# Side-chain replacements in a minibinder against a phasin domain-containing protein

Target, a phasin domain-containing protein from a Gemmatimonadota bacterium: MMGQGGMGQTMDDAMMHHMGPAMRKVMLYTPQHLLARKDALGLTADQVTGLTRLRDAAKAAEESAENEAQAHMNEGEQAASAPKPDTSALKVHFQAAHNAMWKAHWAMIASAAQARAVLSDAQQVKMQTWADSMQTWMQQHRQMMKPGESH

Starting binder: MEAEEFIESLSEETLEIFEELAEFVERYAGYYFDKSDSPEARAKRLIYAAYKALEALRKGKPNPGMYFVLLSLTPEEFEILERLARYAPEYYE

Predicted complex (target, then binder):
Amino acid sequence: MMGQGGMGQTMDDAMMHHMGPAMRKVMLYTPQHLLARKDALGLTADQVTGLTRLRDAAKAAEESAENEAQAHMNEGEQAASAPKPDTSALKVHFQAAHNAMWKAHWAMIASAAQARAVLSDAQQVKMQTWADSMQTWMQQHRQMMKPGESH
Amino acid sequence: MEAEEFIESLSEETLEIFEELAEFVERYAGYYFDKSDSPEARAKRLIYAAYKALEALRKGKPNPGMYFVLLSLTPEEFEILERLARYAPEYYE
Repeated sequence: MMGQGGMGQTMDDAMMHHMGPAMRKVMLYTPQHLLARKDALGLTADQVTGLTRLRDAAKAAEESAENEAQAHMNEGEQAASAPKPDTSALKVHFQAAHNAMWKAHWAMIASAAQARAVLSDAQQVKMQTWADSMQTWMQQHRQMMKPGESH
Repeated sequence: MEAEEFIESLSEETLEIFEELAEFVERYAGYYFDKSDSPEARAKRLIYAAYKALEALRKGKPNPGMYFVLLSLTPEEFEILERLARYAPEYYE
């Protein structure tokens, strides 16, 4: 359901808008973000190995959850094709597909939190400094890239 | 240069980050991407993700996932993302 279009922003977007700043900050630290910056962060070989495991585990959990969600969406489609659809059956499959996608989202968030814990305090400061610098750069860059819209 | 050729020239680390962006865009734009590794499917996926994330940023409404992916980029990678987004008219009308 969430992956079929038209519904994704309303449900996940609402949850994201209610996240406080500490929880949102965790999203900076996904294993993929850290691995892409391994040289800049000075990641040790052990850190690279651990982050790779977190990334791969999150990807596997997401794939499994997407397959589960698709199976329930297929069952829901069958239930919906009946001349008198059973709303209880529709609810069960819709809810199960949502629960599966929640598992996928949680796997990503959990991997980011675990990845952050792999970093030293100094490495975390480097990521914060990077994010602050990039935020400033993007704001300035976006102003320059709005041709004809503002003036 | 064709979008598929341009994407093939990018590092695997850059592609992994752009794929993560696509996941967040799919979740929040409600678009299902073909997850195959074919060059055309990957190009469509990454081009749409770039376009929608930059649109969300311009409107001041990127979700935290999209936003923190953008913050993890270098300026050069951000400009690559912008270049990808400019292919969108060829793929999405």

All structures and binding effects described here came from computation, and none was measured.

## 1. E23Y/F68L/F78D

The E23Y/F68L/F78D variant, set against the starting design as the reference, was predicted to be a far weaker binder. It gave no reliable complex. Binder E23 had sat near the like-charged target E62, F68 had rested against target R24, K25, M27 and L28, and F78 against target M134, W137, M138 and H141. Putting a carboxylate into that last, largely nonpolar patch was plausibly costly, though the three replacements were not separated.

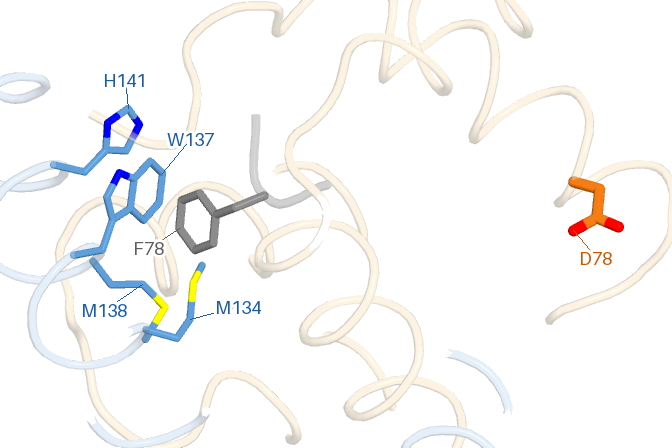
F78D laid onto the earlier pose beside target M134, W137, M138 and H141, with the old side chain gray, the new one orange and target residues blue. Throughout, dashed lines are the polar contacts of just the one model drawn; the text counts only contacts that most of the models share.

## 2. I17R

In the I17R variant, predicted recognition of the target was far poorer, and no dependable pose emerged. I17, on binder helix 2, had lain against target A36. An alanine offers only a small nonpolar surface, which probably suited isoleucine better than a long, charged arginine.

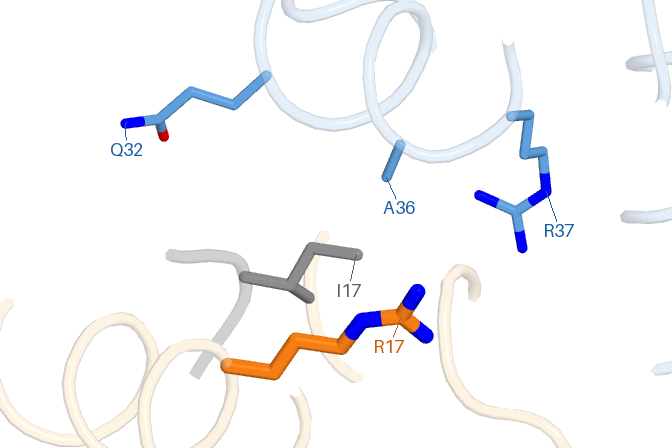
I17R with target Q32, A36 and R37.

## 3. F24H/R58K/F78Y

Note re F24H/R58K/F78Y: predicted affinity fell sharply. The binder could not be placed with confidence. Its F24 had contacted target M27 and M108, R58 had only grazed target R142, and F78 had occupied the patch around target W137. The more polar histidine may have matched the methionines poorly, but its share of the loss was unknown.

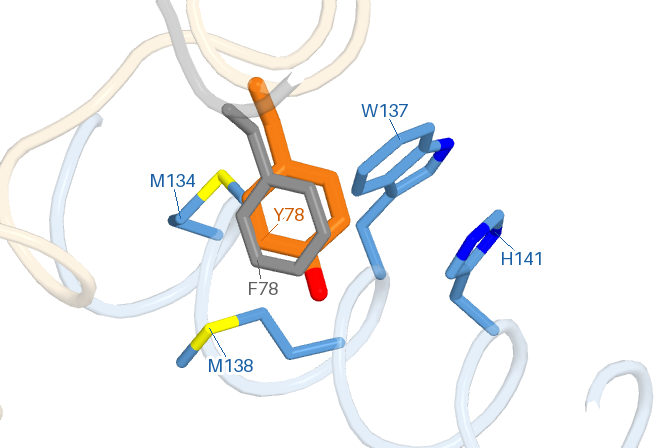
F78Y with target M134, W137, M138 and H141.

## 4. P64M

According to the prediction, P64M made the binder much worse at holding the target. P64, on helix 4, had sat against target M16 and R24. Methionine instead reached target D12, M15, M16, H105 and M108, with a backbone hydrogen bond to D12, and the pose shifted. Binder E16 lost its salt bridge to target K59, which paired with binder E23 instead. The longer side chain apparently found its contacts at the expense of the overall fit.

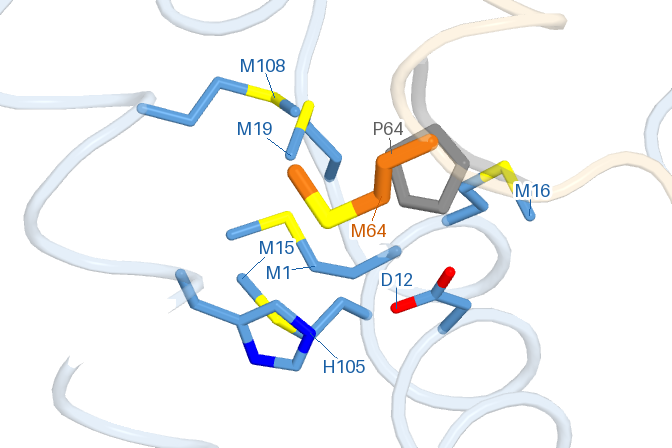
P64M, with the old binder laid onto the new pose, near target D12, M15, M16, H105 and M108.

## 5. E16I/K59E/Y67M

E16I/K59E/Y67M vs. the reference: far weaker in predicted binding. Isoleucine at binder position 16 touched target Q32 but could not keep the salt bridge to target K59. The binder's own positions 59 and 67 made marginal contact at most, before or after. A salt bridge from binder K35 to target E66 also disappeared, so lost charge pairing may have contributed.

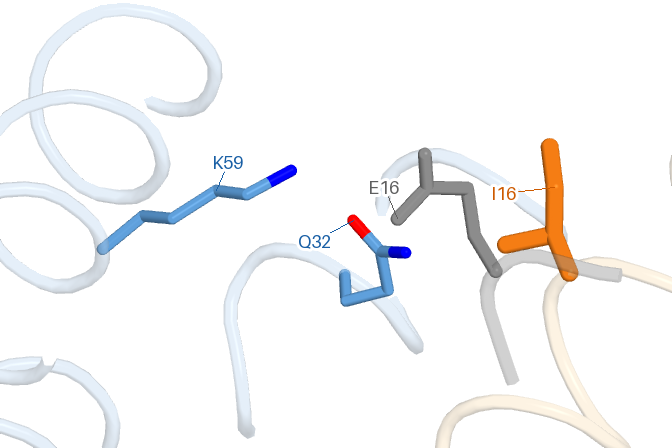
E16I with target Q32 and K59.

## 6. E16A/E23D/E77A

The E16A/E23D/E77A variant, set against the reference, was modelled as a much weaker binder. It yielded no trustworthy pose. The alanines removed the carboxylates that had paired binder E16 with target K59 and binder E77 with target R37, while aspartate kept a negative charge at the position facing target E62. Giving up attractions while retaining a likely repulsion could explain the result.

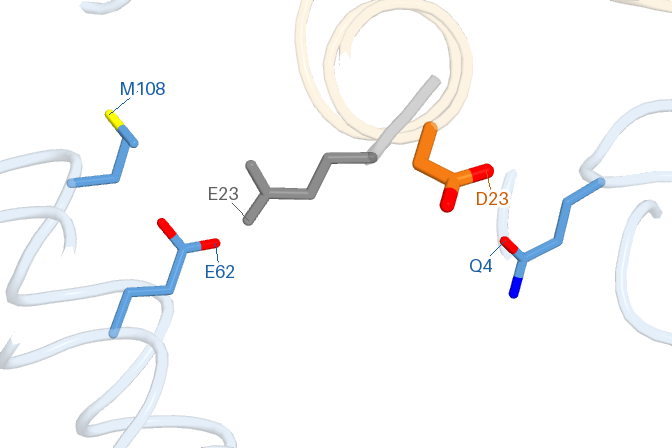
E23D with target Q4, E62 and M108.

## 7. E16Q/I17H/G65M

In the E16Q/I17H/G65M variant, computed recognition was far poorer, with no credible complex. Glutamine lacked the charge that binder E16 had offered target K59, and histidine put a polar ring where I17 had met target A36. Methionine added bulk where binder G65 had just brushed target M27. Any of these could have mattered.

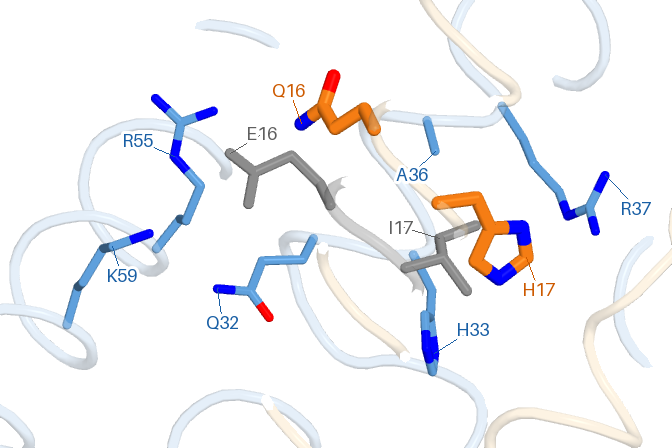
I17H and E16Q with target Q32, H33, A36, R37, R55 and K59.

## 8. F24L/T74I

Note re F24L/T74I: expected affinity dropped steeply. The pose was again unresolved. Leucine offered less surface than binder F24 had presented to target M27 and M108, and isoleucine replaced a small hydroxyl-bearing loop residue beside target W130. Staying nonpolar at 24 and adding nonpolar bulk at 74 did not, in combination, preserve the fit.

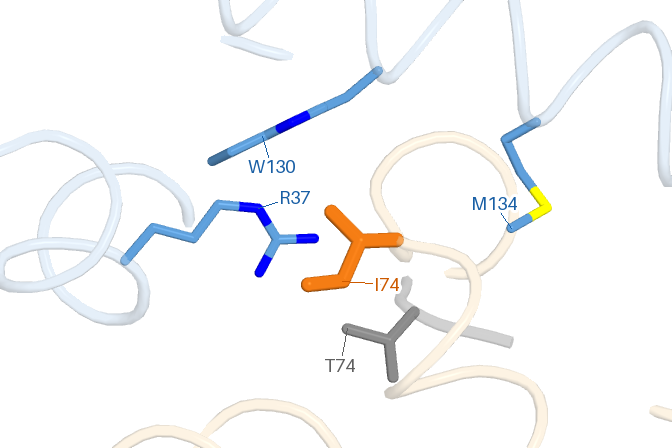
T74I with target R37, W130 and M134.

## 9. E23R

According to the prediction, E23R made the binder better at holding the target. Where glutamate on helix 2 had faced target E62 with the same charge, arginine formed a salt bridge. Binder Y32 also gained contact with target Q70, while E20 lost some with target T30. Turning repulsion into attraction was the likely cause of the gain, and this variant became the reference.

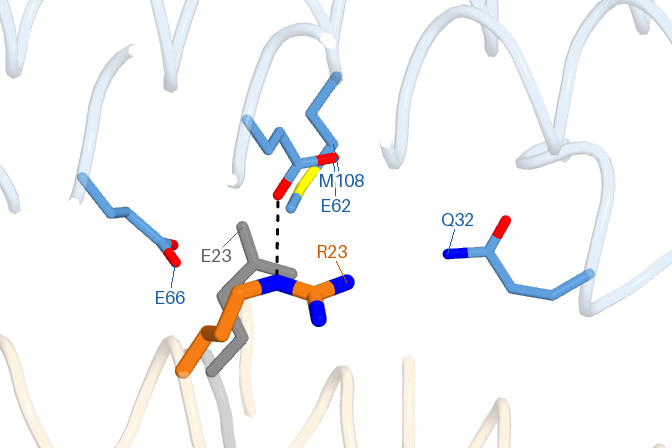
E23R with target Q32, E62, E66 and M108.

## 10. L57N/P75K

L57N/P75K vs. the reference: stronger in predicted binding. In the E23R model, L57 on helix 3 had only skimmed target M138, whereas N57 made a backbone hydrogen bond with target R142. On helix 5, K75 kept proline's contact with target W137 but not with M134; lysine's long aliphatic stem can lie along an aromatic ring.

Binder Y28 gained contact with target D12 and M16 and a hydrogen bond to H105, although the salt bridge from binder E16 to target K59 was lost. Neither replacement could be credited alone, and both were carried forward.

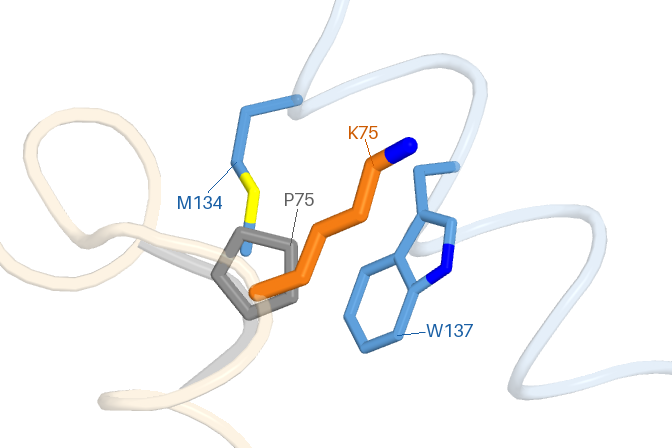
P75K with target M134 and W137.

## 11. R58L/P62L/F78Y

The R58L/P62L/F78Y variant, set against the new reference, was predicted to be a roughly equivalent binder. L58 settled against target R142 and formed a backbone hydrogen bond with it. Loop position 62 stayed at the fringe of target H17, and Y78 kept all of phenylalanine's partners, suggesting that the patch tolerated another aromatic ring. Binder E16 regained target K59, but Y28 lost target D12 and H105. The reference was retained.

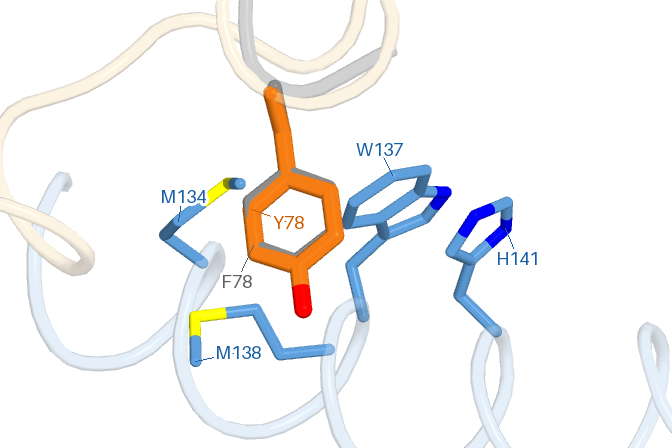
F78Y with target M134, W137, M138 and H141.

## 12. F33Y/N63P

In the F33Y/N63P variant, modelled recognition was much poorer. Binder position 33 had no consistent target contact with either ring. Loop residue N63 had hydrogen-bonded to target D13, and proline lost that interaction. The missing bond or a more constrained loop may have been responsible, though F33Y was not ruled out.

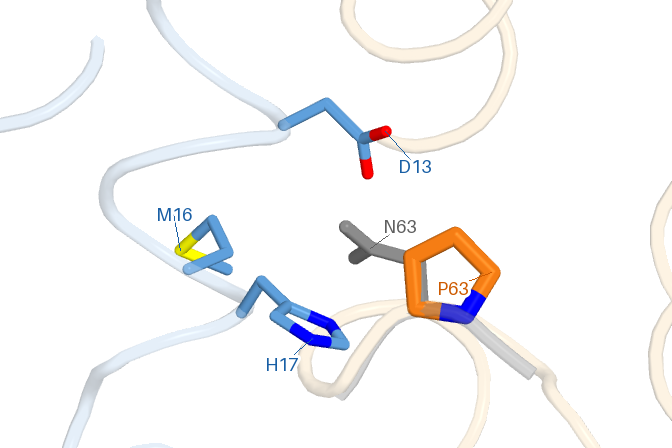
N63P with target D13, M16 and H17.

## 13. P62L

Note re P62L: predicted affinity weakened. Leucine lost proline's faint contact with target H17. Binder P64 gained target M27, but Y28 lost its contacts with target D12, M16 and H105. The effect seemed indirect, perhaps through a change in loop shape.

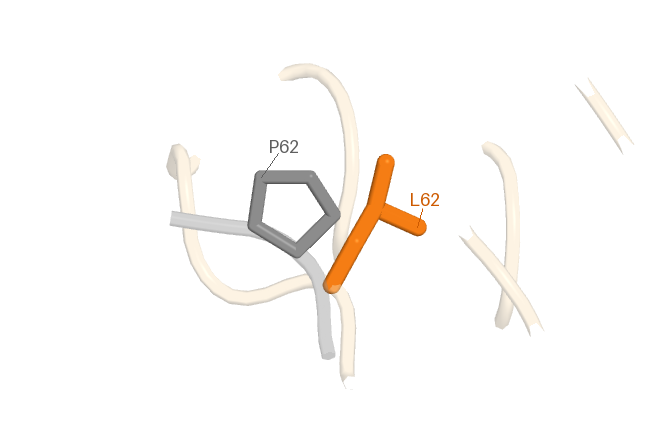
P62L, with no target residue near enough to be drawn.

## 14. R58L/P62L/T74S

According to the prediction, R58L/P62L/T74S made the binder better at holding the target. L58 lay against target R142 and K146, whose aliphatic stems probably suited leucine better than another positive charge. L62 made no lasting contact, and S74 kept threonine's contact with target W130. Salt bridges appeared from binder E12, E13 and E16 to target R55, K38 and K59, respectively.

Since P62L alone had been unfavorable, the gain presumably came from the other replacements or from the combination. All three entered the reference.

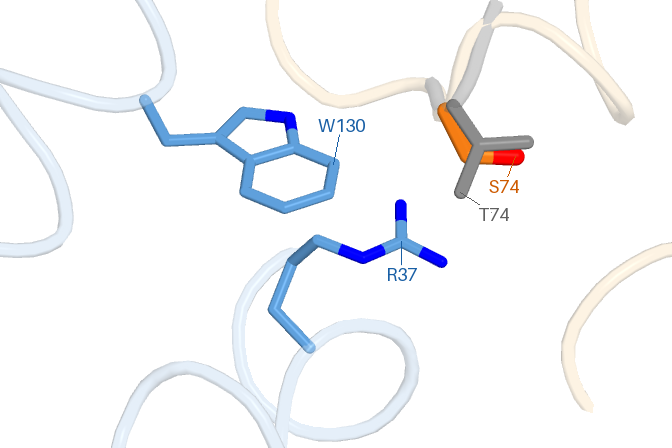
T74S with target R37 and W130.

## 15. E12V

E12V vs. the reference: about equivalent in predicted binding. Valine gave up the salt bridge to target R55, and binder E13 lost its pairing with target K38. These bridges apparently contributed little, as is common for charge pairs exposed to water. The reference kept E12.

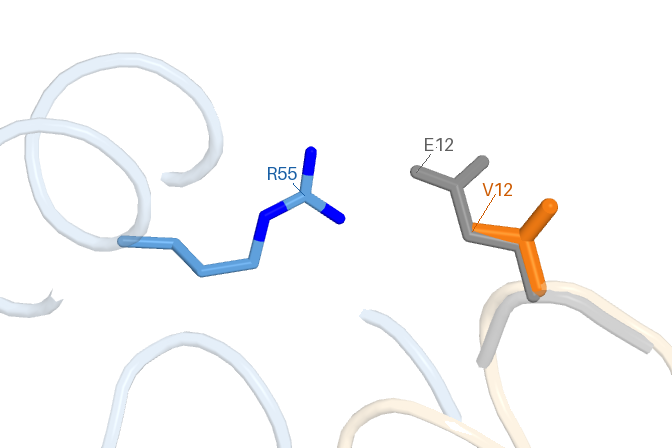
E12V with target R55.

## The resulting design

The best design was variant 14, carrying E23R/L57N/R58L/P62L/T74S/P75K. It was predicted to bind far better than the starting design, with a confidently modelled interface.

Final binder: MEAEEFIESLSEETLEIFEELARFVERYAGYYFDKSDSPEARAKRLIYAAYKALEANLKGKLNPGMYFVLLSLSKEEFEILERLARYAPEYYE

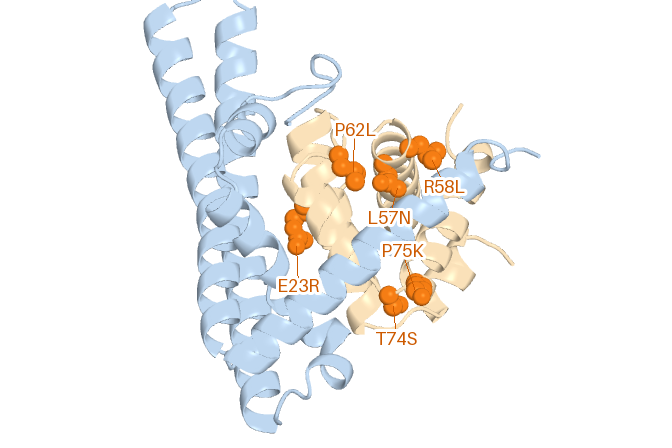
The whole final complex, with the target pale blue, the binder pale orange and side chains that differ from the start as orange spheres.

## What the predictions favored

The predictions favored nonpolar side chains against the target's methionine-rich surfaces. Binder F24 met target M16 and M108, F68 met M27 and L28, L70 and L71 met M138 and M134, and an aromatic ring at 78 met the W137 patch. Isoleucine suited position 17, against target A36, and compact proline suited 64.

Among charges, the clearest preference was for arginine at binder 23, opposite target E62. The final model also paired binder R27 and K35 with the target's E62/E66 region, E16 with target K59, and E77 with target R37, while E12 appeared dispensable. Binder E20 hydrogen-bonded to target T30, Q32 and H33. N57, L58, S74 and K75 were favored only as parts of combinations.

The predictions argued against an acid at binder 23, arginine at 17, methionine at 64 and P62L on its own. With less certainty, because these came in groups, they also disfavored shrinking F24 or F68, charging position 78, neutralizing E16 or E77, and putting proline at 63.